A phenylalanine on a helix near the C-terminus is the most distinctive residue of this site on the bacterial response regulator Rcp1. The starting 65-residue minibinder gathered several side chains around that ring. All structures and outcomes here were computed, with each effect judged by comparing predicted interfaces, and nothing was measured.

Target: MNSRPLRILLADDNTAHAKLVMRIFADHRLTNTVEHVTDGEATLDYLLHRCEFRNAPDYPLPDAVLLDLNLPKIDGLNVLKSIRETDRLRRLPVIILSTSNATTDVTRAYELGANSYLVKPTDFEQFSQMINDLGDFWLHWNRSPWATP

Starting binder: MDEELLEKALKIVLKNYNLSEETLKKAKSAAQEVFEELIKDPDFDPAKLFDAVSQTVYKIYRESQ

Predicted structure:
Amino acid sequence: MNSRPLRILLADDNTAHAKLVMRIFADHRLTNTVEHVTDGEATLDYLLHRCEFRNAPDYPLPDAVLLDLNLPKIDGLNVLKSIRETDRLRRLPVIILSTSNATTDVTRAYELGANSYLVKPTDFEQFSQMINDLGDFWLHWNRSPWATP
Amino acid sequence: MDEELLEKALKIVLKNYNLSEETLKKAKSAAQEVFEELIKDPDFDPAKLFDAVSQTVYKIYRESQ
């Protein structure tokens, strides 16, 4: 065990998808490191330590955000824009995880500063494999330039 | 093996796009070059690789449009 647990903020209102992602990361021993929010307002409240997340020691900033585009209240592209416009969050890794493969969504996400755009497979086995493979990249995240100033 | 990480990153990222065979070869070749530069860095980080592959494939995709 040569690295600290990663902290991931999962912003997704689809309960089945969120449970799958959290279960896969639990198999990578990341269970205590996935925080789940279900709309864009809660996502920004978490990252800015507002409202129910105002007690910052209870809600440390994540090492990365998995961000769905189709969020209630504030959609994912506007959440991303707000993150990149906030000085202390500007370099926070944001990976879009969306059912949309539309060229306009992909292009807008990258123009707004997304680190990656991933299309959720419709098949849950393929979705599980994608999340599992993604988790392998983060097993040794503690050397990330974002995490170490 | 570090090359396993490149293959995993490409597998994940390339699913986003419906690339012609020619553009796909360009994307894989460009990603390989980026990978080879990144592994020379003593501060190599799998998250940097994933980000770099994502950005590289997107750039090739945009140039093909």

Binder helix 1 lay against target D133, D136 and that phenylalanine, F137. Helix 3 ran from target W141 across S116 to Y110 and T103. Each variant was built on and compared with the baseline, the best design up to then, and its replacements were kept only if it did better.

## Variant 1: positions 16 and 51

N16->L/D51->S was likely a wash for predicted binding. Binder N16 had hydrogen-bonded to the backbone of target Y117 and V119, whereas leucine only packed against V119. Binder S51 kept the hydrogen bond to target N115 and added packing, so gains and losses may have cancelled.

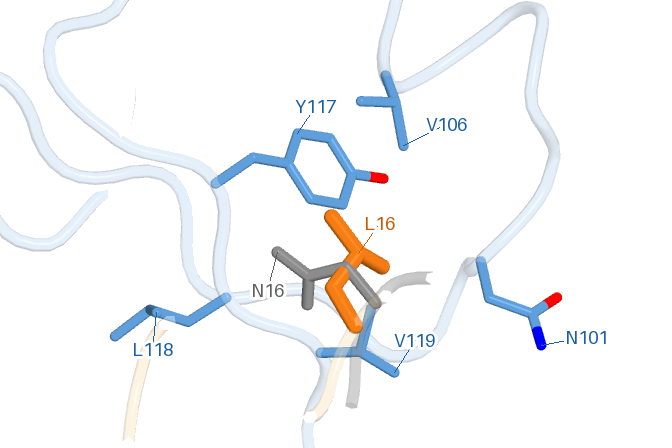
N16->L beside target Y117, L118 and V119, with the old side chain gray, the new one orange and target residues blue. The close-ups each come from a single predicted structure, whose polar contacts are dashed; the text follows the consensus of the predictions, so the two can differ.

## Variant 2: positions 9, 47 and 50

Here's my read on A9->G/A47->S/F50->I: probably a large loss in predicted affinity. No reliable complex emerged. Binder F50 had rested on target S116, L118, L134 and F137, A9 on F137, and A47 on W141. Isoleucine may have underfilled the hydrophobic patch, though glycine could also have loosened helix 1.

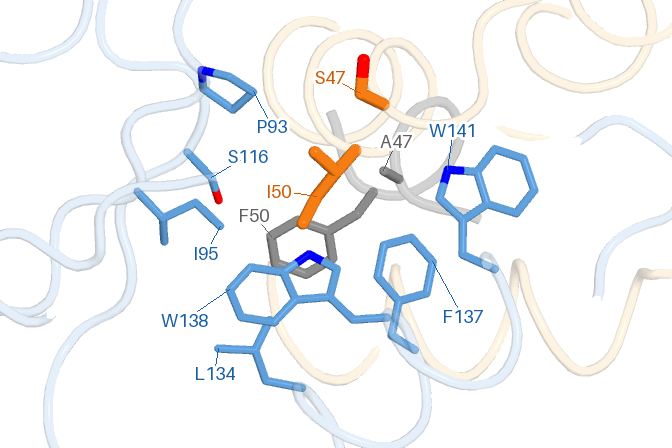
F50->I and A47->S near target I95, L134, F137 and W141.

## Variant 3: positions 47 and 61

In silico, the affinity of A47->E/Y61->G declined relative to the baseline. Binder position 47 shifted from target W141 to P93. Glycine gave up the tyrosine's hydrogen bond and packing with target T103, and binder Y58 lost target T107. I suspect the stripped helix end, although neither replacement was tested alone.

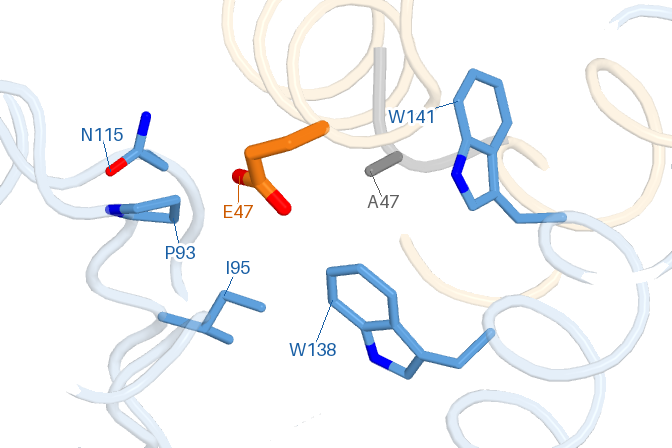
A47->E near target P93, N115 and W141.

## Variant 4: positions 8 and 12

The K8->Y/I12->V change was predicted to hurt binding. Binder K8 had formed a salt bridge with target D136, and I12 had leaned on target L118 and D133. Losing the charge and shortening the hydrophobic side chain could each have mattered, but the variant's pose was too uncertain to say.

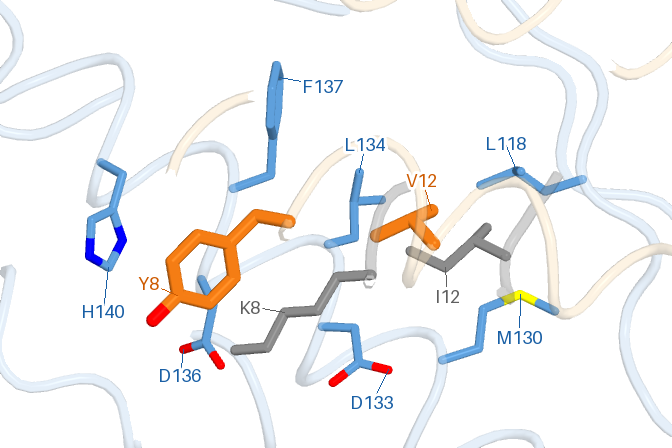
I12->V and K8->Y near target L118, D133, D136 and F137.

## Variant 5: positions 2 and 46

D2->R/P46->A was likely an improvement in predicted binding, and it became the baseline. Binder D2 had made no lasting contact, while arginine hydrogen-bonded to the target P145 backbone and lay against W146, which binder F44 also reached. Binder A46 kept the proline's contact with target F137 and added W141. The benefit plausibly came from covering more of the target's tryptophan-bearing tail.

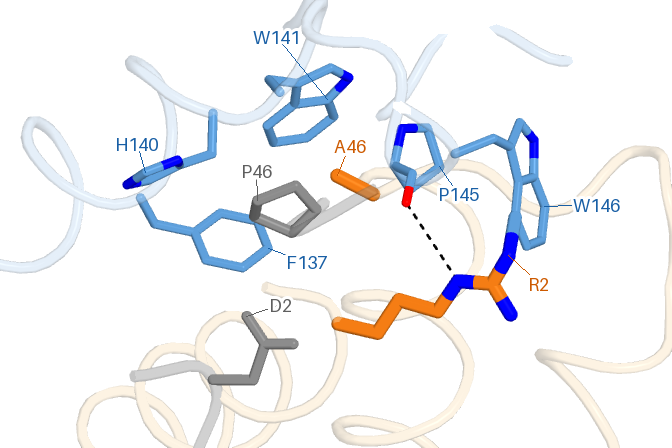
P46->A and D2->R near target F137, W141, P145 and W146.

## Variant 6: positions 4 and 58

My read on E4->D/Y58->M: probably a steep drop in computed affinity. Binder position 4 stayed off the target either way. Binder Y58 had covered target V106, T107 and Y110 and hydrogen-bonded to T107, but methionine retained only Y110. A flexible chain seemed a poor substitute for a broad ring on this helical face.

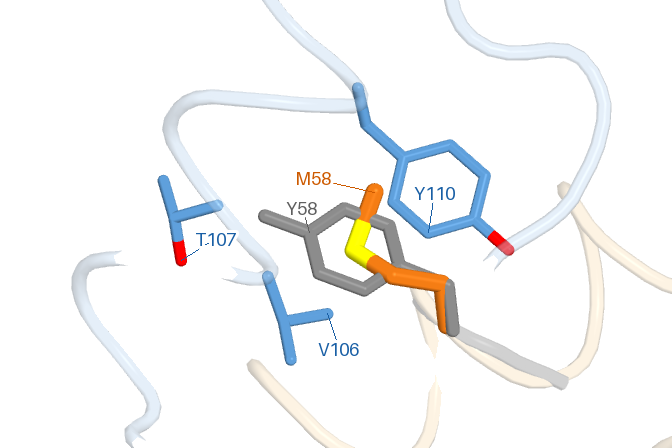
Y58->M near target V106, T107 and Y110.

## Variant 7: positions 9, 12 and 44

Modelled affinity fell far below the baseline with A9->W/I12->H/F44->L. Binder H12 hydrogen-bonded to target D133 but abandoned the isoleucine's contacts with L118, L134 and F137. The bulky binder W9 reached target L134, and L44 moved from target P145 and W146 to W141. The whole binder shifted and its K8 lost the salt bridge, suggesting that the core no longer fitted.

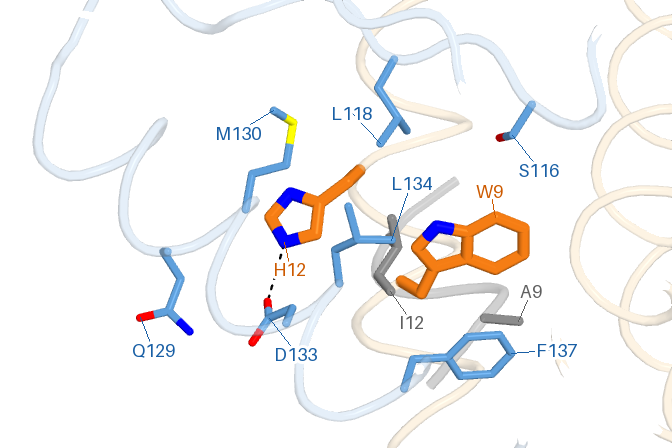
I12->H and A9->W near target L118, D133, L134 and F137.

## Variant 8: positions 2 and 47

The R2->S/A47->V change weakened predicted binding. Serine lost the binder arginine's hold on target P145 and W146. Valine touched target P93 and W138 instead of W141, and its branching may also have suited the binder helix less well than alanine.

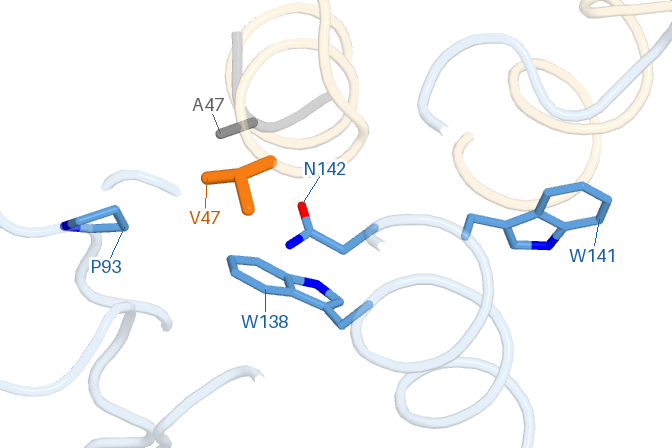
A47->V near target P93, W138 and W141.

## Variant 9: positions 5 and 48

L5->F/K48->M likely left computed affinity where it was. Binder F5 kept target H140 but exchanged F137 for P145 and W146, while binder L49 picked up F137. Binder position 48 stayed clear of the target. It looked like an even trade of hydrophobic contacts.

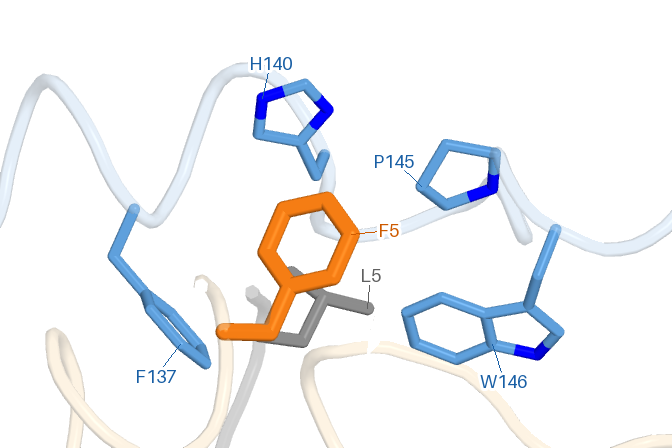
L5->F near target F137, H140, P145 and W146.

## Variant 10: positions 5, 9 and 54

Here's how I read L5->F/A9->R/S54->F: probably a major loss in predicted affinity. The binder could not be placed reliably. Since F5 had just been tolerated, suspicion fell on the other replacements. Binder A9 had sat against target F137 and S54 had hydrogen-bonded to target S116, both close fits where bulk could push the chains apart.

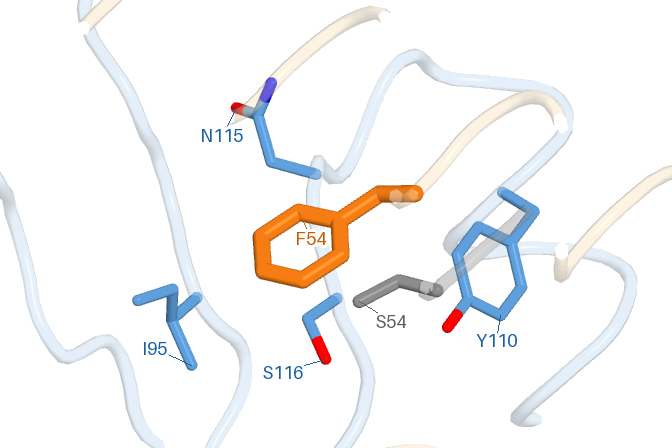
S54->F near target I95, Y110, N115 and S116.

## Variant 11: positions 2, 8 and 13

In silico, R2->G/K8->F/V13->I bound less well than the baseline. Binder F8 packed against target F137 and H140 but could not pair with D136. Glycine lost the bond to target P145 and only grazed W146, and binder I13 newly brushed target S116. The added packing apparently did not repay the lost polar contacts.

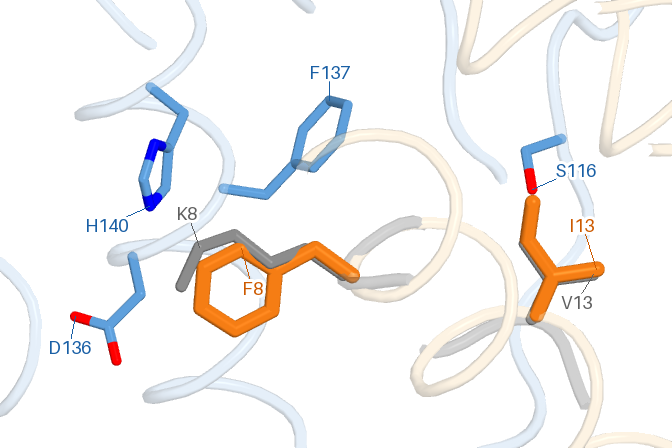
K8->F and V13->I near target S116, D136, F137 and H140.

## Variant 12: positions 16, 46 and 47

The N16->I/A46->R/A47->I change was predicted to impair binding. Binder I16 traded backbone hydrogen bonds for wider packing around target Y117 and V119. Binder R46 added bonds to the backbone of target F137 and H140, while I47 left target W141 for D63 and P93. With so much gained, the contacts did not clearly explain the decline.

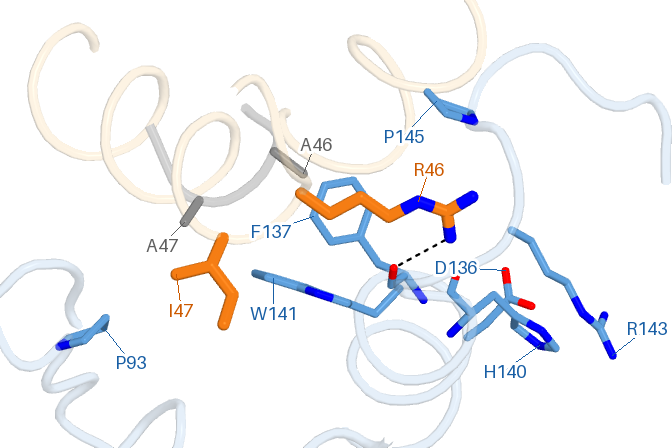
A46->R and A47->I near target P93, F137, H140 and W141.

## Variant 13: positions 16 and 50

N16->W/F50->V was likely a severe setback for modelled binding. No trustworthy pose was found. Valine was probably too short to span target I95, L134 and F137 as binder F50 had, though tryptophan might also have crowded the target strand around V119.

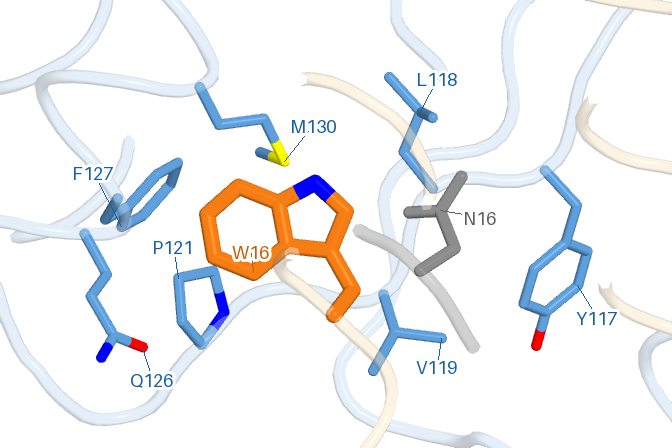
N16->W near target Y117, L118, V119 and M130.

## Variant 14: positions 4 and 15

My take on E4->S/K15->R: probably a gain in predicted affinity, making this the new baseline. Binder K15 had only skimmed target Q129 and D133, whereas arginine formed a salt bridge with D133 and lay along M130. Its longer reach is the plausible explanation, as binder position 4 still made no steady contact. The gain came despite binder R2 and F44 leaving target W146.

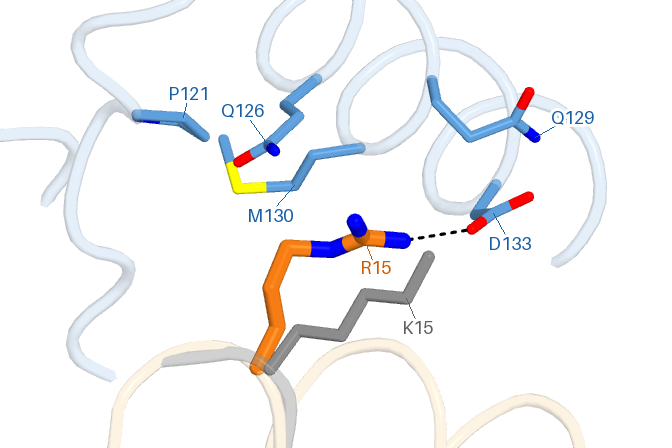
K15->R near target Q129, M130 and D133.

## Variant 15: positions 51 and 55

In silico, affinity improved over the baseline with D51->T/Q55->H, and both were carried forward. Binder T51 kept the hydrogen bond to target N115 and added packing. Binder H55 preserved the glutamine's contact with target Y110 and its bond to the A114 backbone. A snugger fit with the same polar partners may have outweighed binder Y61 losing its bond to target T103.

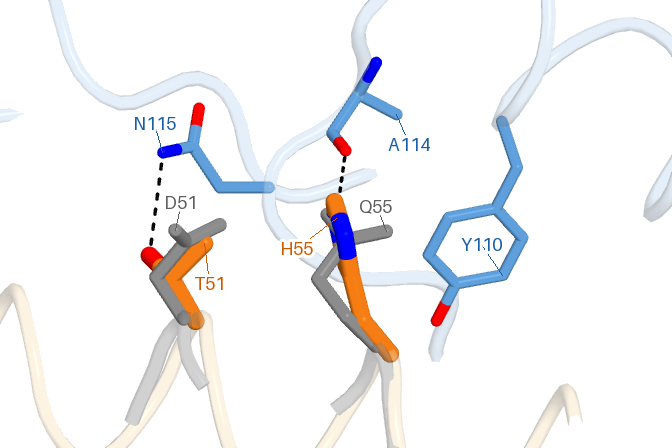
Q55->H and D51->T near target Y110, A114 and N115.

## Variant 16: positions 47 and 58

The A47->Q/Y58->F change was neutral for predicted binding. Binder Q47 kept target W141 and added P93. Binder F58 lost the hydrogen bond to target T107 but packed against V106, T107 and Y110, suggesting that the ring mattered more than the hydroxyl.

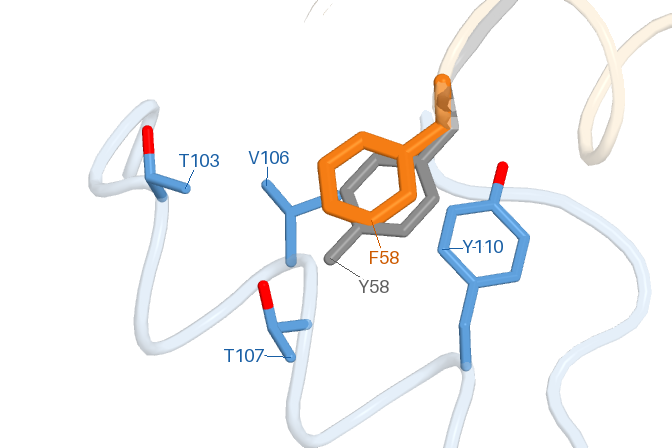
Y58->F near target V106, T107 and Y110.

## Variant 17: positions 5, 50 and 58

L5->A/F50->R/Y58->L was likely a large step backward in computed affinity. The complex could not be modelled with confidence. Arginine would have put a charge against target I95, L118, L134 and F137. The binder also lost bulk facing target H140 and Y110, so the blame could not be divided.

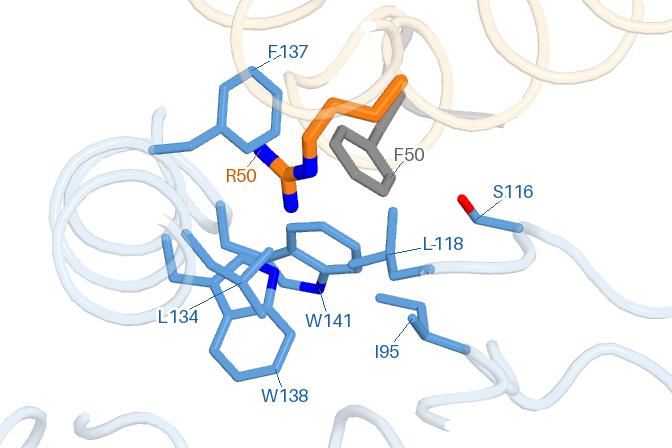
F50->R, laid onto the earlier design's pose, near target I95, L118, L134 and F137.

## Variant 18: positions 55 and 58

Here's my read on H55->M/Y58->M: probably weaker predicted binding. Both binder methionines touched only target Y110. That cost the histidine's bond to the target A114 backbone and the tyrosine's contacts with V106 and T107, consistent with the earlier methionine at 58.

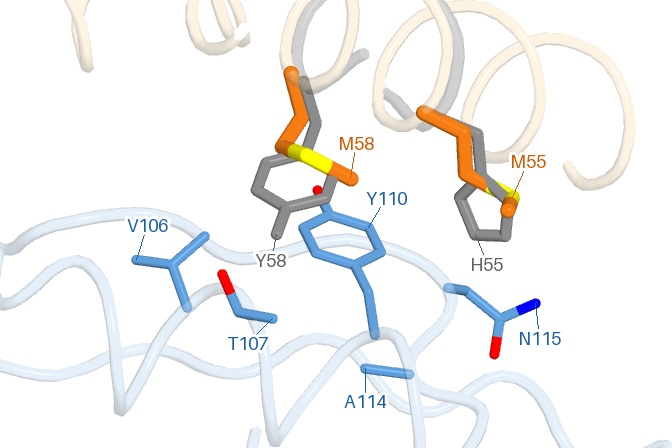
Y58->M and H55->M near target V106, T107, Y110 and A114.

## Variant 19: positions 16, 47 and 61

Computed affinity rose above the baseline with N16->S/A47->E/Y61->W, and all were kept. Binder S16 lost the bond to target Y117 but retained the one to the V119 backbone. Binder E47 kept target W141, added P93 and hydrogen-bonded to N115. Binder W61 covered target T103 and V106, where tyrosine had made only glancing contact with T103. E47 had earlier fared worse alongside G61, so its effect probably depended on its companions.

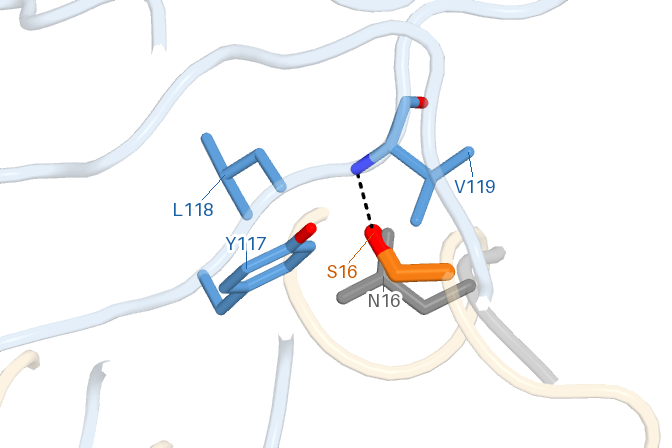
N16->S beside target Y117, L118 and V119.

## What the predictions favor

Variant 19 was the best design overall, with a confidently modelled interface and much better predicted binding than the start. It carried D2->R/E4->S/K15->R/N16->S/P46->A/A47->E/D51->T/Q55->H/Y61->W.

Final binder: MRESLLEKALKIVLRSYNLSEETLKKAKSAAQEVFEELIKDPDFDAEKLFTAVSHTVYKIWRESQ

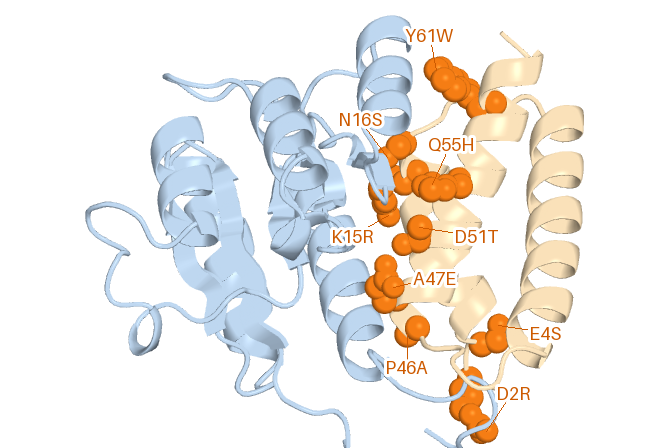
The final complex, with the target pale blue, the binder pale orange and side chains that differ from the start as orange spheres.

Replacements always came in groups, so these preferences are inferences. The predictions favor covering the target's L118, L134 and F137 patch with binder F50 and I12, with alanine at 9 and 46 and a hydrophobic residue at 5. They favor positive charges at binder 8, 11 and 15 opposite target D133 and D136, and probably arginine at 2 near the target's tail.

Along the target strand and adjoining loop, they favor polar binder side chains: S16 for V119, S54 for S116, T51 and E47 for N115, and H55 for A114. Aromatic rings at binder 58 and 61 suit the target helix from T103 to Y110.

On the binder, the predictions argue against smaller or charged residues at 50, bulk at 9 or 54, and valine or isoleucine at 47. They also discourage replacing I12, or giving up the charge at 8 or the ring at 58.